Scientist: The target is a metal-dependent transcriptional regulator from Thermoprotei.

Target sequence: MVSKREEEYLEAIHILLMEKNVVRVKDLARILKVRAPTVVEFLEKLSRKGLVKYEKRELITLTDRGREIAEEIYRRHILLRDFLSEVLGVPFDQAEEDACNMEHSISDETLKRLEKLFEYIKRNPSLLKEIRCFIKSVKA

Starting minibinder sequence: SEAEARKAQLQSHYRSLAQQHKAKMAKKAAAGPDAEDEELDNQIGDLEYKMLRSRVYMKSQGVDSDPVEEEVEAQ

Folding the sequences together gives this model.
Amino acid sequence: MVSKREEEYLEAIHILLMEKNVVRVKDLARILKVRAPTVVEFLEKLSRKGLVKYEKRELITLTDRGREIAEEIYRRHILLRDFLSEVLGVPFDQAEEDACNMEHSISDETLKRLEKLFEYIKRNPSLLKEIRCFIKSVKA
Amino acid sequence: SEAEARKAQLQSHYRSLAQQHKAKMAKKAAAGPDAEDEELDNQIGDLEYKMLRSRVYMKSQGVDSDPVEEEVEAQ
Repeated sequence: MVSKREEEYLEAIHILLMEKNVVRVKDLARILKVRAPTVVEFLEKLSRKGLVKYEKRELITLTDRGREIAEEIYRRHILLRDFLSEVLGVPFDQAEEDACNMEHSISDETLKRLEKLFEYIKRNPSLLKEIRCFIKSVKA
Repeated sequence: SEAEARKAQLQSHYRSLAQQHKAKMAKKAAAGPDAEDEELDNQIGDLEYKMLRSRVYMKSQGVDSDPVEEEVEAQ
């Protein structure tokens, strides 16, 4: 129902709205690296799906349903980034990049199980230290 | 503390992005207002999105990005 590219638009709109009161076509075109007509076509598609509010003005907002999807993608990003960084010891810059590449492709089932594992590991600091030490020894 | 270490990590990440952005903006300025470089523009845009993500997350964690921005601008 919602494609990977549609999720990227919703996420970008959401993130922009968290910093700015007004989001325009030019803002999206810049950060998604596409031309304005392409953005307009996609916004009209998302509007027809009930995910954004967009009326041939530059102002763009999310519907409640669009915001729910965007918030979930944002949550996935943070969870994946932190797991990669804190558990696997991936450098933070790389963890950010890898999380971006993973957040639209991972299933809900896998993510829920990953989240439970992460919570368990965080509750057990000695276990986290053992995991990190083992990973370093393989690398060294 | 762990909270202080996390704050430093977030600020360090943001500093790196801001330094890269400043360098690419300088490269664009040196090329002149009429120069077109799609790859450079894409790199700048990509950095700006990453900086936006970082600022939004830092704010949610109570970590201020303004001091880092001031530091990089003064360099």

Colleague: All structures and outcomes here are computed predictions, with no measurements behind them.

Scientist: Tell me plainly whether mutating the binder's Arg53 to Lys and Arg55 to Glu helps or harms binding.

Colleague: It harms predicted binding greatly. Lys53 keeps the salt bridges to target Glu11 and Glu103 but loses arginine's packing and hydrogen bond with His77. Glu55 replaces a salt bridge to target Glu19 with two neighbouring negative charges. Either mutation could be responsible.

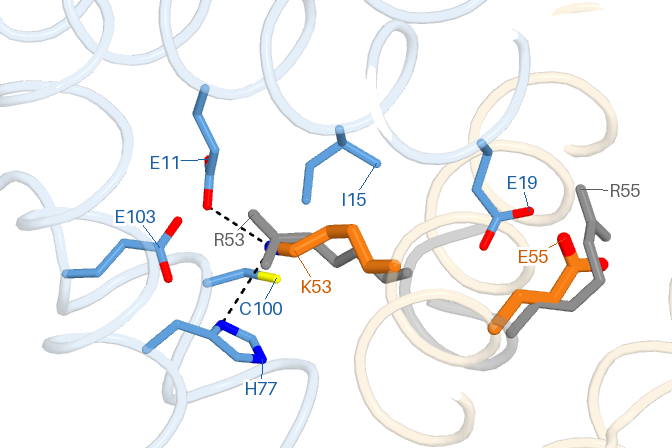
Arg53 to Lys and Arg55 to Glu, with old side chains gray, new ones orange, and target residues, including Glu11, Glu19, His77 and Glu103, blue. The close-ups each come from a single predicted structure, whose polar contacts are dashed; the description keeps to bonds found in a majority of the models.

Scientist: Is it true that Leu52 to Phe would leave binding unaffected?

Colleague: No, predicted binding drops sharply. Leucine rests against target Ile15, Leu16 and Glu19. A bulky ring may not fit there, but the variant cannot be placed reliably, so its contacts are unknown.

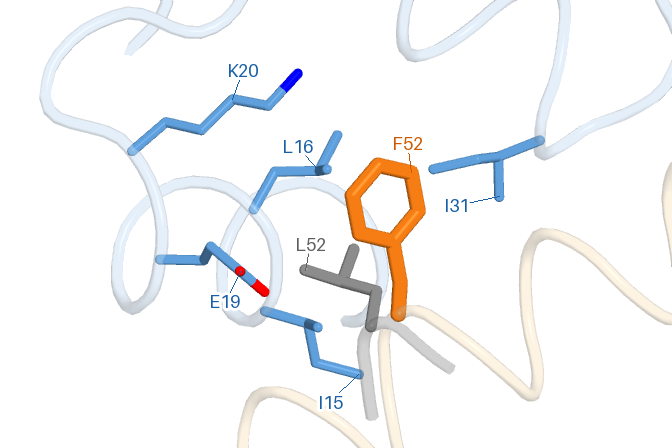
Leu52 to Phe, near target Ile15, Leu16 and Glu19.

Scientist: In the model, does Asn42 to Ser tighten or loosen the complex?

Colleague: Neither; the modelled complex holds about as well. Asparagine lies against target Lys33, which the shorter serine only grazes, so that contact seems to matter little. The starting design remains the incumbent.

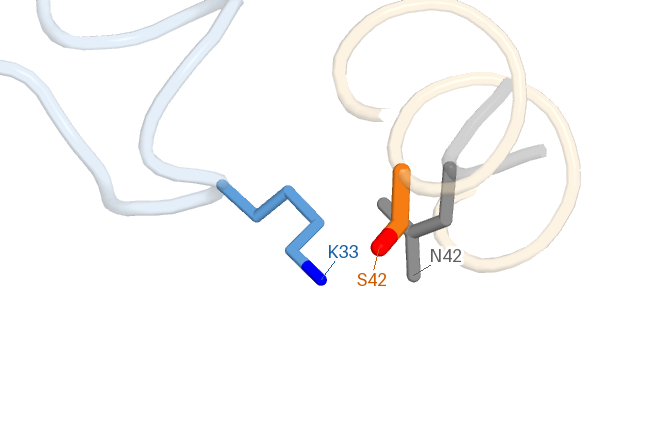
Asn42 to Ser, beside target Lys33.

Scientist: Do Tyr49 to Val and Lys50 to Glu help or harm?

Colleague: They harm predicted binding severely. Tyr49 covers target Ala12, Ile15 and Ile31, while Lys50 pairs with target Glu97. The variant has no dependable structure, but valine might leave that hydrophobic patch underfilled, and glutamate might repel Glu97.

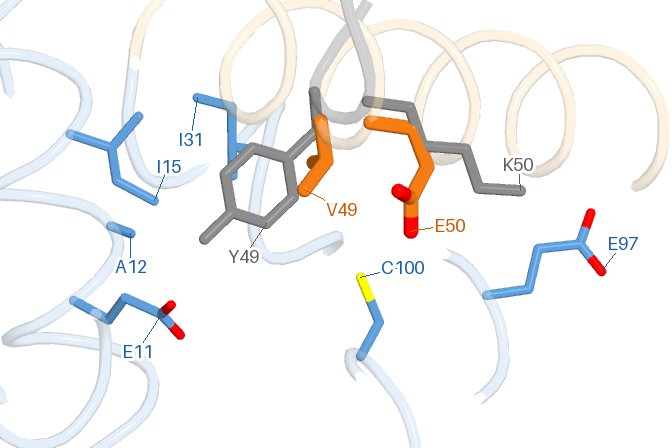
Tyr49 to Val and Lys50 to Glu, with target Ala12, Ile15, Ile31 and Glu97.

Scientist: Would Arg6 to Lys with Gln9 to Glu leave binding unaffected?

Colleague: No, predicted binding rises, and both join the incumbent. Position 9 still meets target Phe92. Lys6 remains near the target's similarly charged Arg81 and, in this prediction, lacks arginine's salt bridges to Asp82 and Glu86. These contacts don't explain the gain.

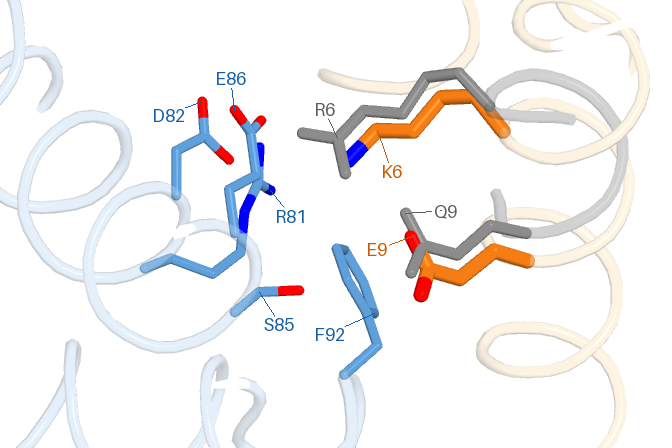
Arg6 to Lys and Gln9 to Glu, with target Arg81, Asp82, Glu86 and Phe92.

Scientist: Do Ser54 to Ala and Val63 to Ile tighten or loosen the complex?

Colleague: They tighten the modelled complex, and both carry forward. Neither position steadily touches the target before or after, and binder His13 loses its packing against target Glu96. Alanine favors helices and may steady the binder's second helix, but its effect can't be separated from that of Ile63 in the loop.

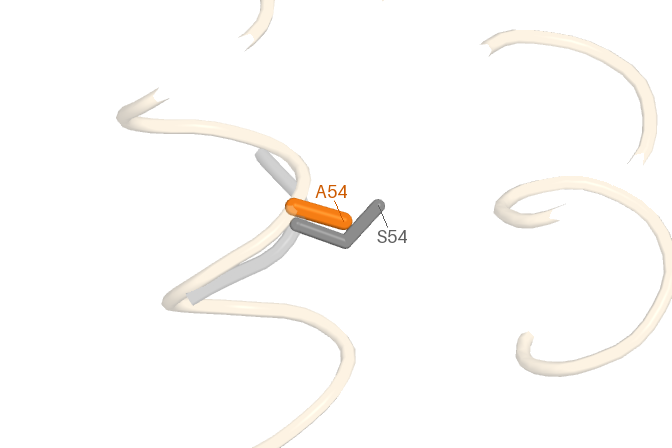
Ser54 to Ala, with no target residue close enough to draw.

Scientist: Does Pro33 to Glu help or harm?

Colleague: Neither, really; predicted binding is about the same, so proline stays. Neither residue makes lasting contact with the target from this binder loop.

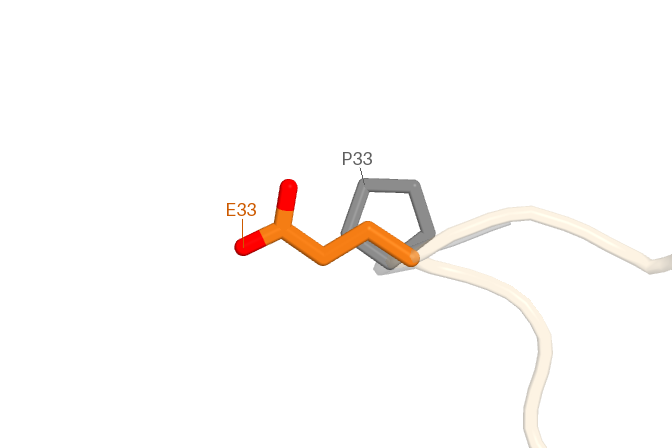
Pro33 to Glu, with no target residue close enough to draw.

Scientist: Is binding unaffected by Leu10 to Ile?

Colleague: No, it is predicted to drop. Both side chains reach target Phe92 from the binder's first helix, so the contacts offer no explanation. Isoleucine branches nearer the backbone, which may suit the helix or the fit less well.

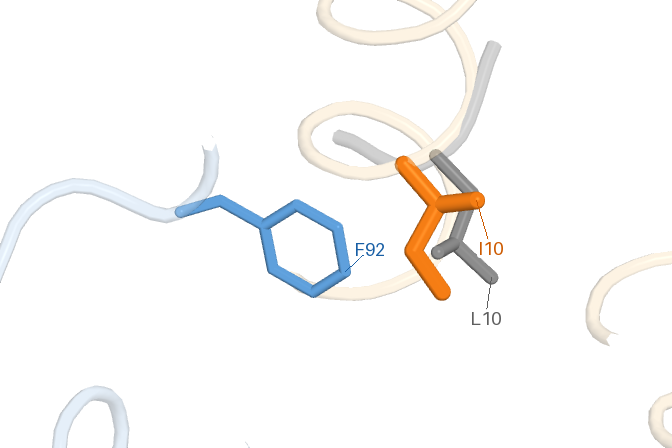
Leu10 to Ile, beside target Phe92.

Scientist: Does Gly45 to Pro tighten or loosen the complex?

Colleague: It tightens the modelled complex and enters the incumbent. Glycine only brushes target Arg30 and Ile31, whereas proline sits against Arg30 and Lys33, although binder Glu48 loses its packing on Arg30. Proline often disrupts helices, but here in the second helix its ring plausibly supplies useful contact surface.

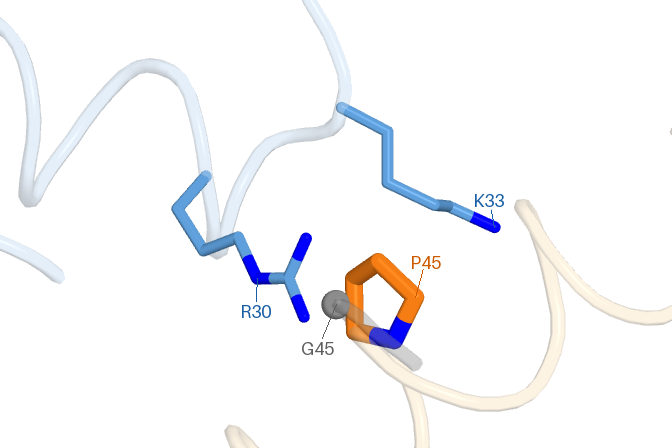
Gly45 to Pro, with target Arg30 and Lys33.

Scientist: Does His13 to Asn help or harm binding?

Colleague: Neither, by prediction, and histidine stays. Asparagine keeps the contact with target Phe92 but gives up the packing and hydrogen bond with Asp93, suggesting those are dispensable.

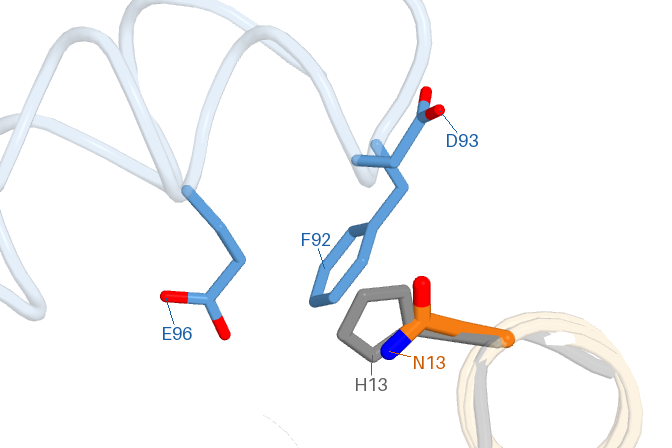
His13 to Asn, with target Phe92, Asp93 and Glu96.

Scientist: Would Glu48 to Tyr with Arg55 to Glu leave binding as it is?

Colleague: No, predicted binding falls steeply. Tyr48 trades a salt bridge with target Arg30 for packing against Arg30 and Ile31. Glu55 again puts a negative charge beside target Glu19. Nearby contacts shift too, with binder Leu52 leaving target Leu16. Both trials containing Glu55 fare badly, which points to repulsion, though neither isolates it.

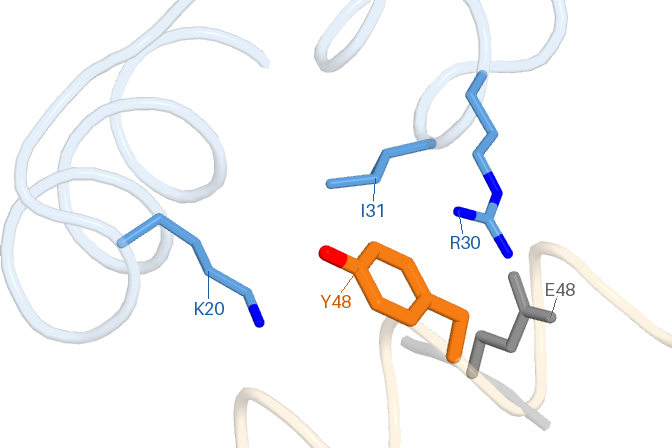
Glu48 to Tyr, with target Lys20, Arg30 and Ile31.

Scientist: Do Asn42 to Glu and Tyr49 to Trp tighten or loosen the complex?

Colleague: They loosen it in the model. Glu42 turns a faint contact with target Lys33 into a salt bridge, but binder Pro45 and Asp46 stop packing against that lysine. Trp49 covers the same target patch as tyrosine. The new bridge may displace useful contacts, or the larger ring may fit less well.

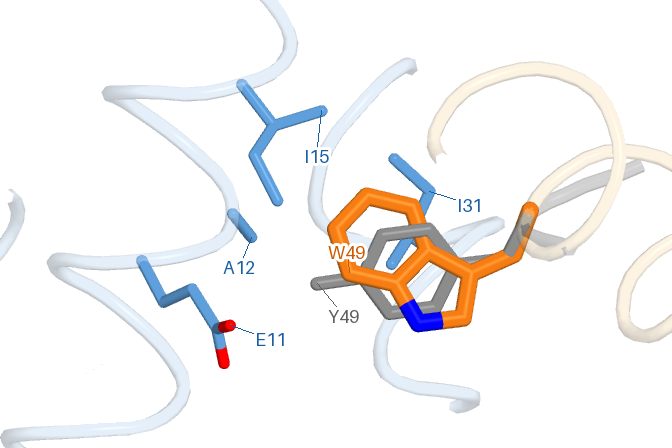
Tyr49 to Trp, with target Ala12, Ile15 and Ile31.

Scientist: Tell me whether His13 to Ala with Val56 to Leu helps or harms.

Colleague: It does great harm to predicted binding. Ala13 keeps target Phe92 and loses Asp93, while Leu56 adds target Ile15 to valine's contact with Met18. Elsewhere, binder Tyr57 gains contacts with target Asp82 and Phe92, as binder Lys6 and Glu9 lose theirs. Since Asn13 loses Asp93 harmlessly, the larger leucine may be shifting the helices, but alanine could also contribute.

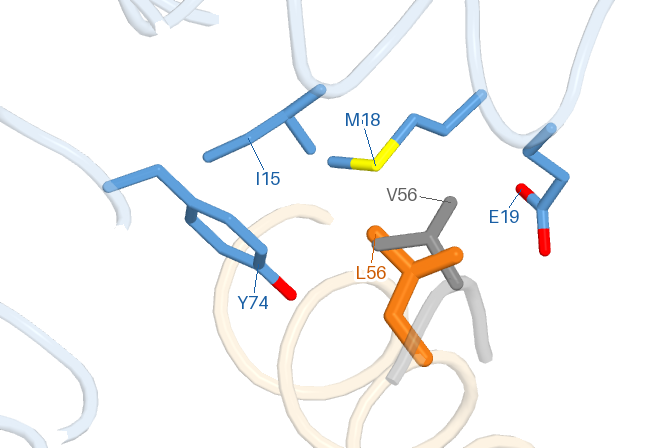
Val56 to Leu, with target Ile15, Met18 and Tyr74.

Scientist: Is it true that Asn42 to Asp with Pro45 to Gly would leave binding unaffected?

Colleague: No, binding is expected to drop. Asp42 meets target Lys33 more closely than asparagine does, but Gly45 gives up proline's packing against target Arg30 and Lys33. That fits the earlier gain from proline alone.

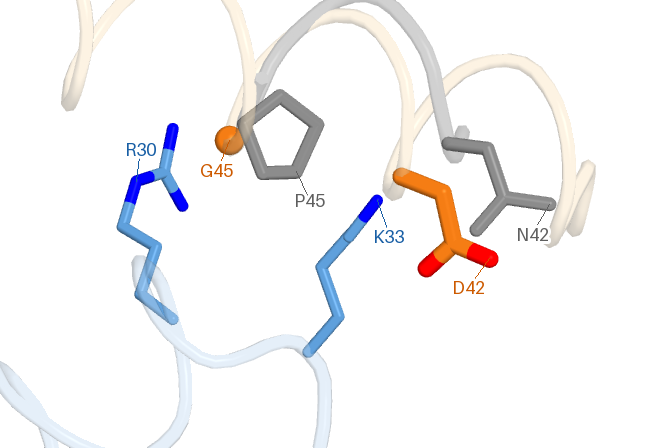
Pro45 to Gly and Asn42 to Asp, with target Arg30 and Lys33.

Scientist: Does Asp46 to Gly tighten or loosen the complex?

Colleague: Neither; computed binding is essentially unchanged, and aspartate stays. Glycine loses the salt bridge and nearly all contact with target Lys33. Such bridges can contribute little when water competes for the charges, as may happen here.

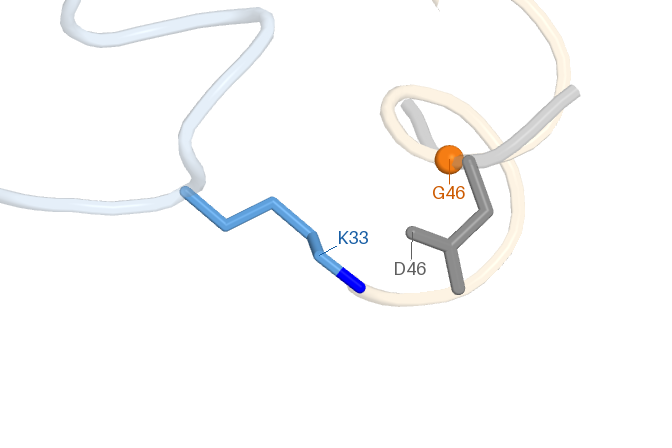
Asp46 to Gly, beside target Lys33.

Scientist: Do Ile44 to Ala and Leu52 to Ala help or harm?

Colleague: They harm predicted binding greatly. Position 44 only skims target Arg30 either way. Ala52 still reaches target Glu19 but loses Ile15 and Leu16, and binder Pro45 and Arg53 also lose some packing. Lost hydrophobic contact at 52 is the likelier cause, though it isn't tested alone.

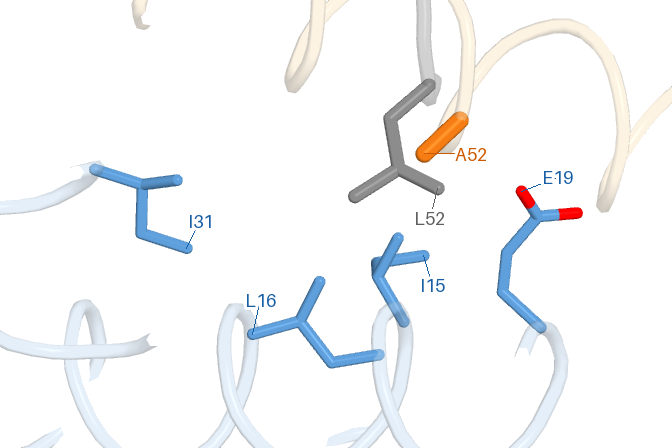
Leu52 to Ala, with target Ile15, Leu16 and Glu19.

Scientist: Which design is best overall?

Colleague: The incumbent carrying Arg6 to Lys, Gln9 to Glu, Gly45 to Pro, Ser54 to Ala and Val63 to Ile. It is predicted to bind far better than the start, with a confidently modelled interface.

Final sequence: SEAEAKKAELQSHYRSLAQQHKAKMAKKAAAGPDAEDEELDNQIPDLEYKMLRARVYMKSQGIDSDPVEEEVEAQ

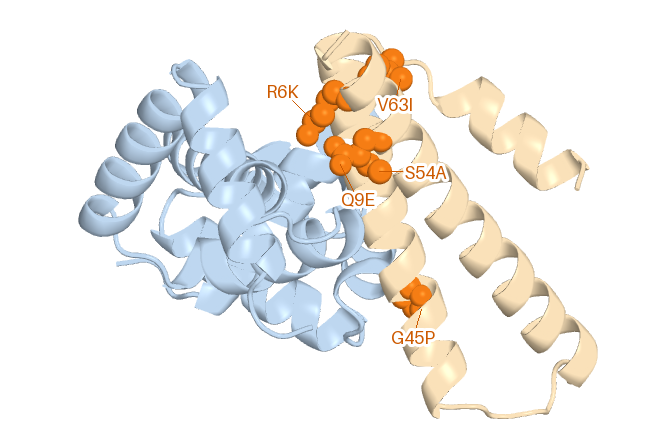
The final complex, with the target pale blue, the binder pale orange and side chains that differ from the start as orange spheres.

Scientist: What does this target want from a binder?

Colleague: The predictions favor a closely fitted hydrophobic face on the binder's second helix: Tyr49 on target Ala12, Ile15 and Ile31, Leu52 on target Ile15 and Leu16, and a compact Val56 on target Met18. Pro45 adds packing on target Arg30 and Lys33. Tyr57 meets target Ile78 and Arg81, but no substitute is tested.

They also favor positive charge toward the target's glutamates, with binder Arg53 bridging Glu11 and Glu103 and binder Arg55 pairing with Glu19. On the first helix, Glu9, Leu10 and His13 gather around target Phe92, and in the final model Lys6 does bridge target Asp82 and Glu86.

Binder positions 13, 33, 42 and 46 each tolerate the one substitution tried alone. The predictions argue against isoleucine at 10, glycine at 45 and phenylalanine at 52. Less certainly, because these mutations come in pairs, they discourage resizing 49, shrinking 52, enlarging 56, replacing Arg53 with lysine, or putting negative charge at 50 or 55.